Biochemist: The site on GrlR is mostly β-strand surface, where greasy side chains lie among acidic and basic ones. How does a nanobody cover the greasy parts without leaving the charges stranded?

The target, GrlR from Enterobacterales: MKDGIYRVTFDSNQNDYGFGIVTVRNGSINGGDHTCYYQGVFVGDKVDLRVVTYNKNNTSVFGDLDKFNLDLSFREMPGGAVFDGCVSGRSDLKLKGSMHFLDDAV

The starting nanobody: QVQLQESGGGLVQPGGSLRLSCAASGDFDSLDAVGWYRQAPGHQRELVAVKVIYNETFYTESVKGRFTISRDNARKMVYLQMNSLKPEDTAVYYCNAGTFSAWDSSWDEGDYWGQGTQVTVSS

Here is the predicted structure of the unmutated complex.
């Protein structure tokens, strides 16, 4: 993954979606949206992404879960990537999305 | 299960335009990604354009600003509008579609392929 700032969009199989911003740097991915922040490290094309709800007025795309990990696989595309996976330990809770490069980080 | 059939290829002058169409049959609405790939003689097949959830699109750099992918779910169609065509765009163009659940393999290629349509750009 190229280092930089990305916009992300994602959809859950719970009929909900979201969008946010992440920074990729030296094999790590960190970011957030209006509801959650995310932290993870790439191991090859995979990330175990920690997701934590910080905004008590909103719910995550998985409703009742306010802290969880995602087992994600990434695939590079021109100018970004697509990804999919599930909540760790809950393969029935699925997420898919894409990310697009915006700019270098400072 | 989805079947894909391309049309709209042909011979065109440099600077011209073509619109490729891809008619789908079967469970089109379940597809997470639809796209176009091309293969020129002596080259590997390459991504041209893909459209994923929430209208997010990716284009290979050489076609960005000239080509536009679109999807019509009601008509079960995928389109590639190709403008400002160049001789290097000469290739067989393939419609491709799939779901994200096929990630364990080469995702840049989905589960379903059309048979291809020839586009030739010659002076």
């Amino acid at each position: 993954m190229k280092d930089g700032i990305y916009r992300v969009t994602f959809d859950s199989n719970q009929n909900d979606y979201g969008f946010g911003i992440v920074t990729v740097r030296n094999g790590s991915i960190n970011g957030g949206d209006h509801t959650c922040y995310y932290q993870g490290v790439f191991v090859g094309d995979k990330v175990d992404l920690r997701v934590v709800t910080y905004n008590k007025n909103n719910t995550s795309v998985f409703g009742d879960l306010d802290k969880f990990n995602l087992d994600l696989s990434f695939r590079e595309m021109p100018g970004g990537a697509v990804f999919d996976g599930c909540v760790s330990g809950r393969s029935d809770l699925k997420l898919k999305g894409s990310m697009h490069f915006l700019d270098d980080a400072v | 299960q989805v079947q894909l059939q391309e049309s709209g290829g042909g011979l065109v002058q440099p600077g011209g335009s073509l619109r490729l169409s891809c008619a789908a049959s079967g469970d089109f609405d379940s597809l997470d990604a639809v796209g176009w790939y091309r293969q020129a003689p002596g080259h590997q097949r390459e991504l041209v354009a893909v459209k994923v959830i929430y209208n997010e699109t990716f284009y290979t750099e050489s076609v960005k600003g000239r080509f536009t992918i679109s999807r019509d779910n009601a008509r079960k169609m995928v389109y590639l509008q190709m403008n400002s065509l160049k001789p290097e765009d000469t290739a067989v163009y393939y419609c491709n579609a799939g779901t994200f659940s096929a990630w364990d393999s080469s995702w840049d290629e989905g589960d379903y392929w059309g048979q291809g349509t020839q586009v030739t750009v010659s002076s």

Structural biologist: All the structures and binding effects here are computed, not measured. Numbering runs sequentially along each chain, without an antibody scheme. At the start, the binder's CDR1 reaches target K96, CDR2 stretches from target Y17 across to M77 and H100, and CDR3 lies over target R75, V82 and D84.

Biochemist: What happens with F to I at position 58 in CDR2, plus F to P at position 100 in CDR3?

Structural biologist: Predicted affinity decreases. Binder F58 lies against target M77, G80, V82, S98 and H100, and binder F100 against V82, D84 and K96. The variant cannot be placed with confidence, so its contacts are unknown and neither mutation can be singled out.

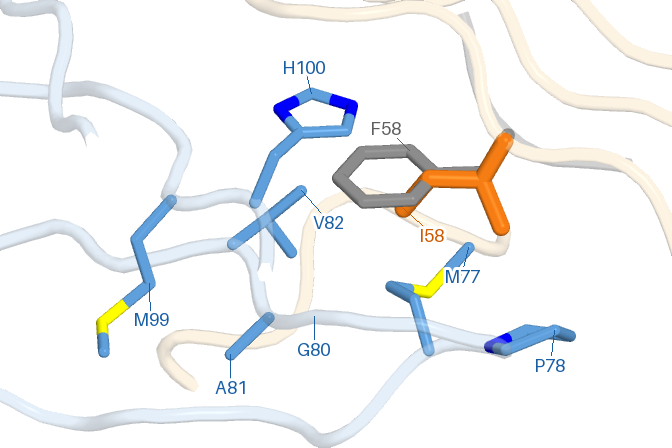
F to I at position 58, overlaid on the earlier pose near target M77, V82 and H100, with the old side chain gray, the new one orange and target residues blue. Each close-up shows one of several predicted models, with close polar atoms joined by dashes; the text counts only contacts that most of the models share.

Biochemist: And F to L at position 100 alone?

Structural biologist: Predicted affinity increases, making this the best design so far. Leucine keeps the packing against target V82 and K96 but leaves D84. A smaller aliphatic group may fit between those charged residues more easily than a ring.

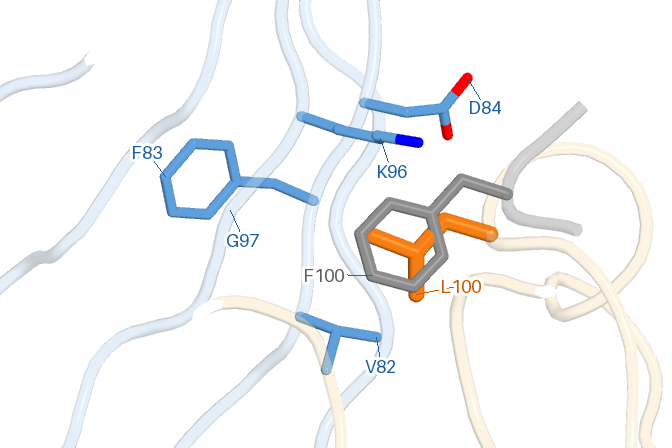
F to L at position 100, with target V82, D84 and K96.

Biochemist: With that carried forward, what about I to F at position 53 in CDR2?

Structural biologist: Predicted affinity is about the same, so isoleucine stays. Both side chains rest on target K96 and G97, and the ring finds no new partner.

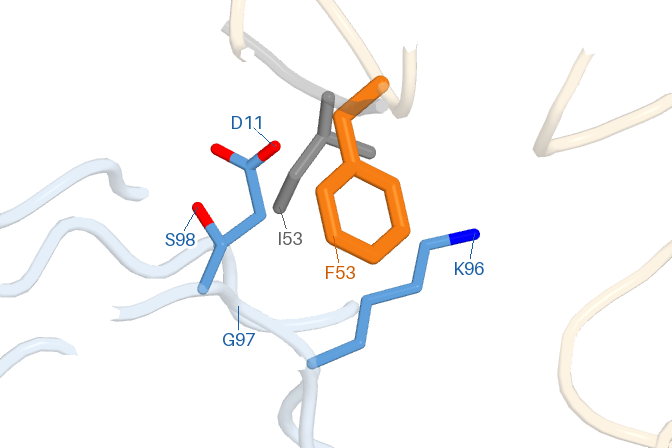
I to F at position 53, with target K96 and G97.

Biochemist: Next door, Y to I at position 54?

Structural biologist: Again predicted affinity hardly moves, and the mutation is not kept. Tyrosine leans on target Y17, which isoleucine only grazes, while binder E56 gains a hydrogen bond to target T9 and leaves H100. These changes may offset each other.

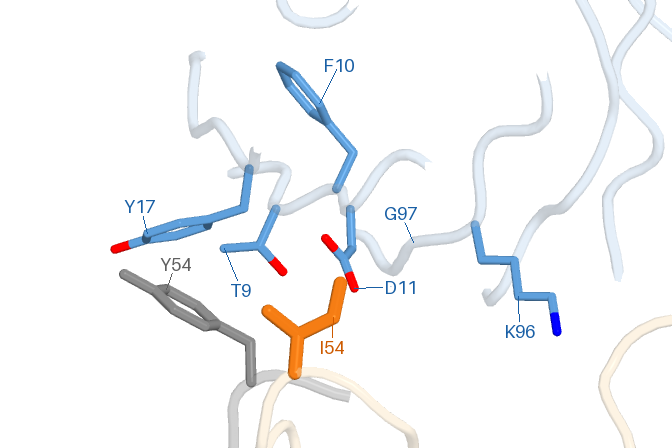
Y to I at position 54, with target D11 and Y17.

Biochemist: What about A to L at position 33 in CDR1, with Y to H at position 54?

Structural biologist: The pair increases predicted affinity, and both are kept. Histidine retains the contact with target Y17 and also hydrogen-bonds to D11, as a polar ring beside a carboxylate can. Binder I53 now touches D11 too, and binder A102 makes a backbone hydrogen bond with target D84. Neither residue at 33 has a stable contact here, but the credit cannot be divided.

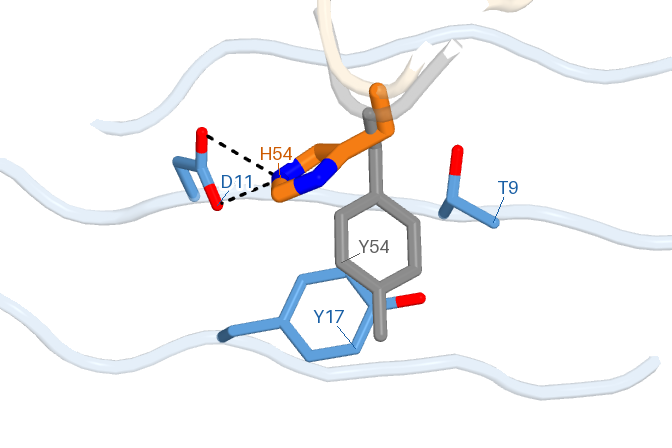
Y to H at position 54, with target T9, D11 and Y17.

Biochemist: And S to D at position 101 in CDR3?

Structural biologist: Predicted affinity is essentially unchanged, and serine stays. Both residues hydrogen-bond to target D84 through the backbone, which may explain why the side chain matters little.

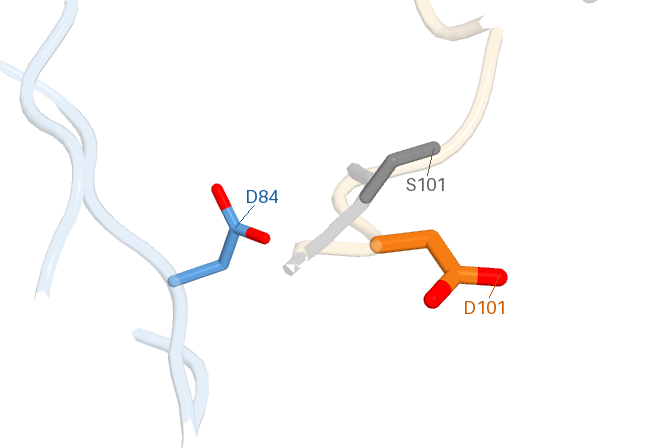
S to D at position 101, with target D84.

Biochemist: Also in CDR3, how do G to E at position 98 and W to Y at position 103 fare?

Structural biologist: Predicted affinity increases, and this becomes the best design so far. Glycine has no lasting contact, whereas glutamate forms a salt bridge with target R75. Tryptophan only brushes target D84, whereas tyrosine settles against C86. Either or both could be responsible.

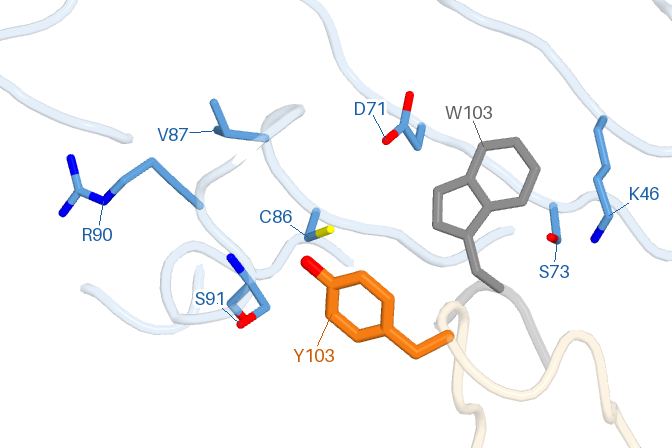
W to Y at position 103, with target D71, S73 and C86.

Biochemist: Back in CDR2, E to D at position 56 with F to Y at position 58?

Structural biologist: This variant decreases predicted affinity and is dropped. The shorter acid loses the salt bridge to target R7 and hydrogen-bonds to S98 instead. Tyrosine bonds to the backbone of target A81 and M99 but no longer packs against V82 or S98. The new hydrogen bonds apparently fail to repay those losses.

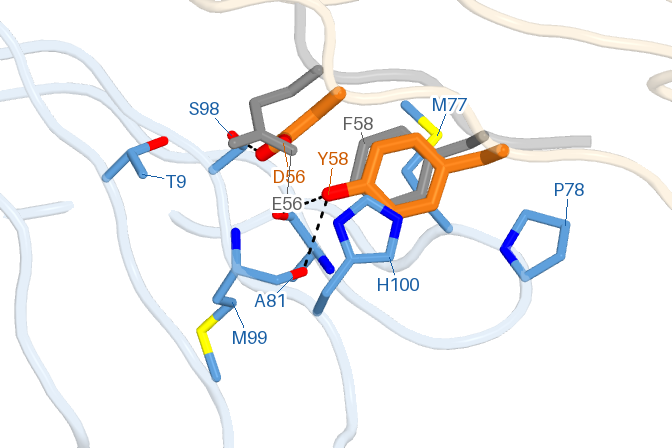
F to Y at position 58 and E to D at position 56, with target A81, S98, M99 and H100.

Biochemist: What of D to E at position 32 in CDR1, with T to L at position 57 in CDR2?

Structural biologist: Predicted affinity decreases, so neither is kept. Both acids pair with target K96, and both residues at 57 only skim target H100. Elsewhere, binder E56 leaves H100 and binder L100 leaves target D84, but other contacts form, so the cause is unclear.

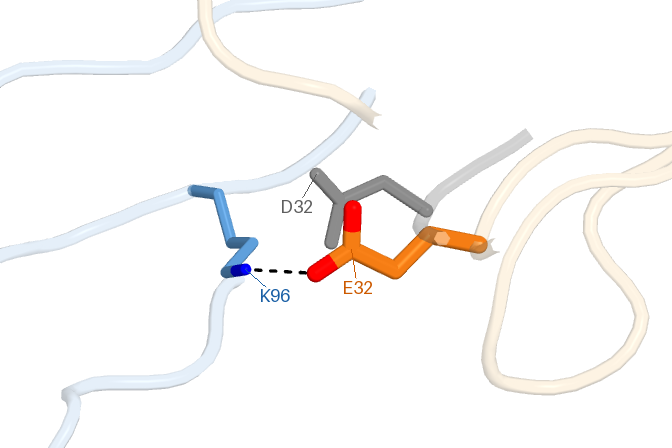
D to E at position 32, with target K96.

Biochemist: And W to D at position 107 in CDR3?

Structural biologist: Here predicted affinity increases, and aspartate is carried forward. Although the tryptophan touches target R75 and V82 in the starting design, by this stage it has no consistent contact, and neither does aspartate. The contacts do not explain the gain.

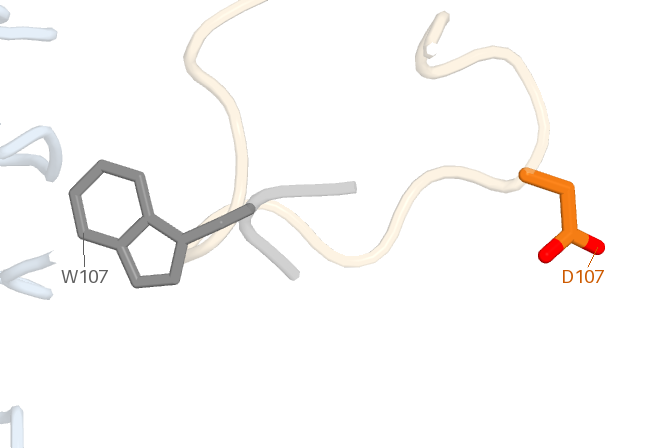
W to D at position 107, with the old binder overlaid on the new pose and no target residue close enough to draw.

Biochemist: What does D to S at position 32 do?

Structural biologist: It decreases predicted affinity, so aspartate stays. A salt bridge and packing against target K96 give way to a neutral hydrogen bond. Binder T99 adds a backbone bond to that lysine, but the charge pair seems to be worth more.

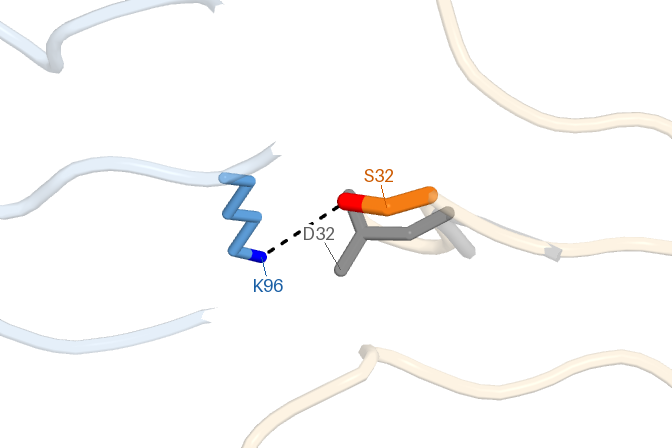
D to S at position 32, with target K96.

Biochemist: How about L to Y at position 33, with I to L at position 53?

Structural biologist: Predicted affinity decreases sharply, and both are discarded. Binder L33 now sits against target V82, and tyrosine extends that contact to R75. At 53, packing shifts from target D11 to K96. The larger ring might crowd the interface, but its effect is not isolated.

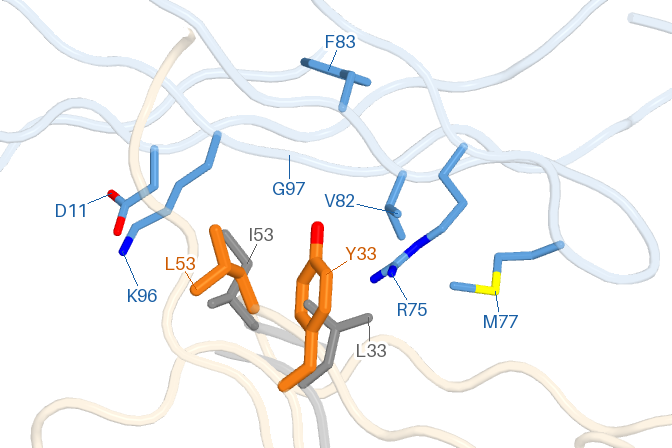
L to Y at position 33 and I to L at position 53, with target D11, R75, V82 and K96.

Biochemist: And E to V at position 56?

Structural biologist: The decrease in predicted affinity is large, so glutamate stays. It pairs with target R7 and lies against H100, while valine, short and uncharged, scarcely reaches T9 and S98. Binder T57 also loses its backbone bond to H100, and binder F58 and Y103 lose contact with target V82 and D71, respectively. With the aspartate variant, this suggests that the position needs both charge and reach.

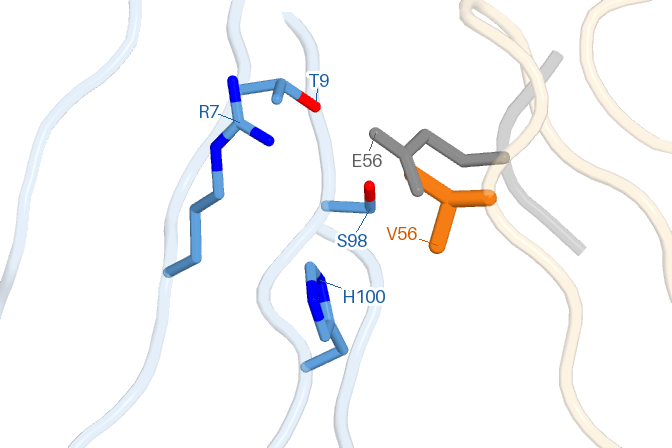
E to V at position 56, with target R7, T9, S98 and H100.

Biochemist: What about L to M at position 100?

Structural biologist: Predicted affinity holds about level, and leucine is retained. Methionine keeps leucine's current contacts with target V82 and D84 and adds F83 and K96. Touching more residues brings no evident benefit, and either aliphatic chain seems adequate.

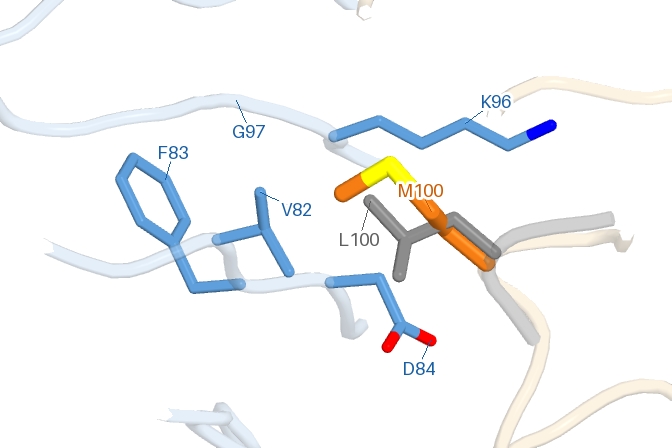
L to M at position 100, with target V82, F83, D84 and K96.

Biochemist: And D to M at position 32, with A to S at position 102 in CDR3?

Structural biologist: Predicted affinity decreases steeply, and the pair is dropped. Methionine lies against target D11 and K96 but cannot form a salt bridge, although binder E98 picks one up with K96. Serine lacks alanine's backbone bond to target D84 and just grazes K94, while binder L100 leaves V82 and D84. CDR3 appears to shift, and either mutation could be the cause.

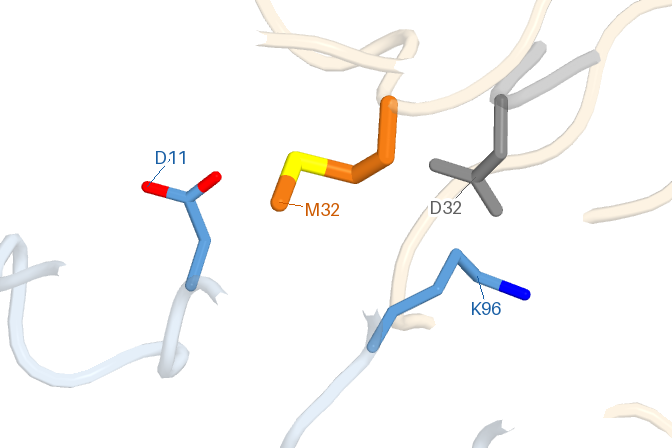
D to M at position 32, with target D11 and K96.

Biochemist: In CDR2, V to F at position 50 with H to Y at position 54?

Structural biologist: There is a large decrease in predicted affinity, so neither is kept. Phenylalanine meets target M77 as valine does. Tyrosine keeps histidine's contacts with target D11 and Y17 and adds T9, but binder T57 loses its backbone bond to target H100. The added bulk may displace the loop.

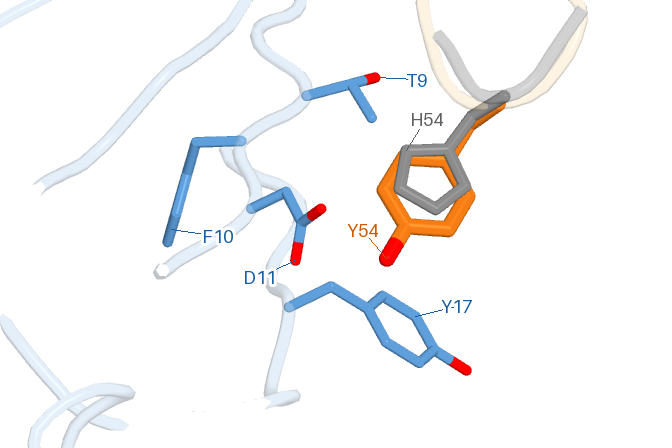
H to Y at position 54, with target T9, D11 and Y17.

Biochemist: What happens with F to Y at position 58 and Y to D at position 103?

Structural biologist: Predicted affinity decreases greatly, and both are set aside. In the best design so far, binder Y103 hydrogen-bonds to target D71, makes a backbone bond with D84, and packs against both, plus S73, G85 and C86. Aspartate trades all that for a salt bridge with target K94. Tyrosine at 58 again bonds to the backbone of target A81 and M99 and leaves S98. The loss at 103 looks more serious, though that is an inference.

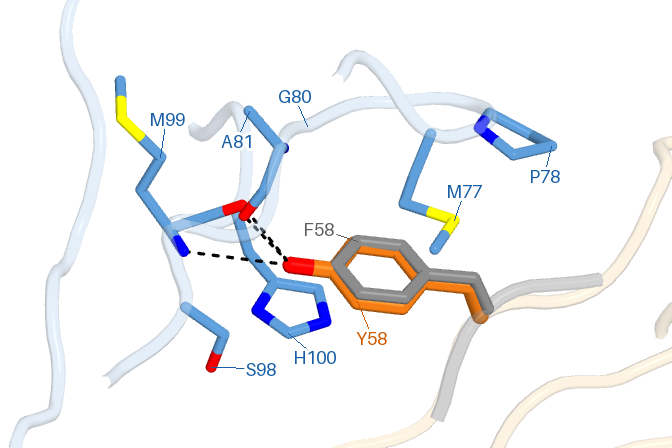
F to Y at position 58, with target M77, A81, M99 and H100.

Biochemist: And H to Y at position 54, with Y to F at position 103?

Structural biologist: This pair decreases predicted affinity and is not kept. Without the hydroxyl, the ring at 103 cannot hydrogen-bond to target D71, and it retains only its packing on that residue. Tyrosine at 54 keeps histidine's partners, but binder T57 again loses its backbone bond to target H100. Either mutation could contribute.

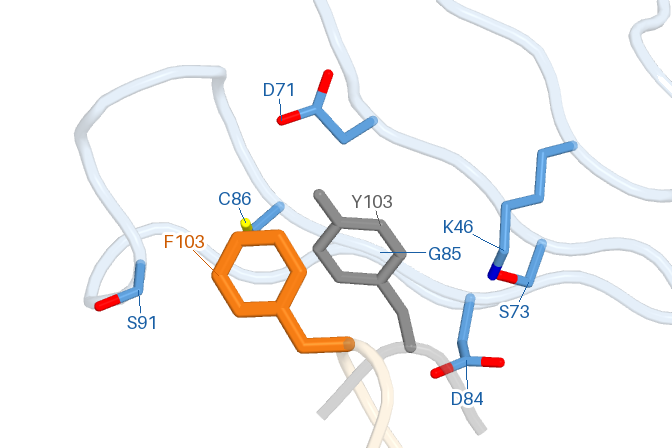
Y to F at position 103, with target D71, S73, D84 and C86.

Biochemist: Which design comes out best overall?

Structural biologist: The one that adds L33, H54, E98, L100, Y103 and D107 to the starting nanobody. Its predicted affinity is far higher than at the start, and its interface is modelled with confidence.

Its sequence: QVQLQESGGGLVQPGGSLRLSCAASGDFDSLDLVGWYRQAPGHQRELVAVKVIHNETFYTESVKGRFTISRDNARKMVYLQMNSLKPEDTAVYYCNAETLSAYDSSDDEGDYWGQGTQVTVSS

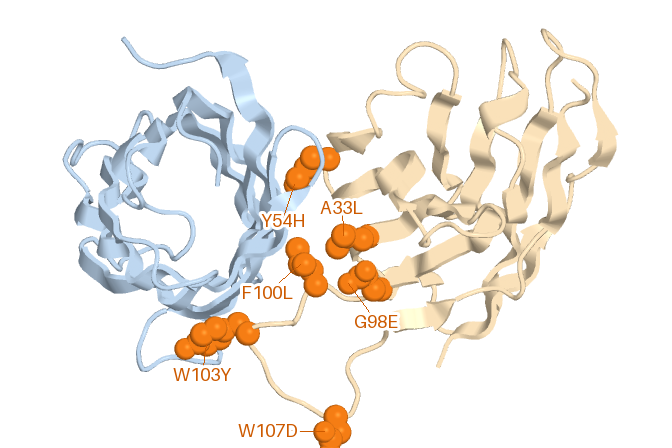
The whole final complex, with the target pale blue, the binder pale orange and side chains that differ from the start as orange spheres.

Biochemist: So what does this target want from a binder?

Structural biologist: The predictions favor a hydrophobic center bordered by matched charges. Binder F58 covers target M77, P78, G80 and V82, flanked by binder L47 and V50, while binder L33 and an aliphatic residue at 100 also meet V82. Around them, binder D32 pairs with target K96, E56 with R7, E98 with R75 and D104 with K94. Single mutations support the first two pairs.

Polar rings appear to suit the target's aspartates, with binder H54 at D11 and Y103 at D71, though neither is tested alone. Binder T57 and A102 add backbone bonds to target H100 and D84, and aspartate is favored over tryptophan at 107 for reasons the contacts leave open.

The predictions argue against removing the acid at 32 or 56. With less certainty, because those mutations come in pairs, they also disfavor changing the length of either acid, replacing F58 or Y103, and putting large rings at 33 or 50.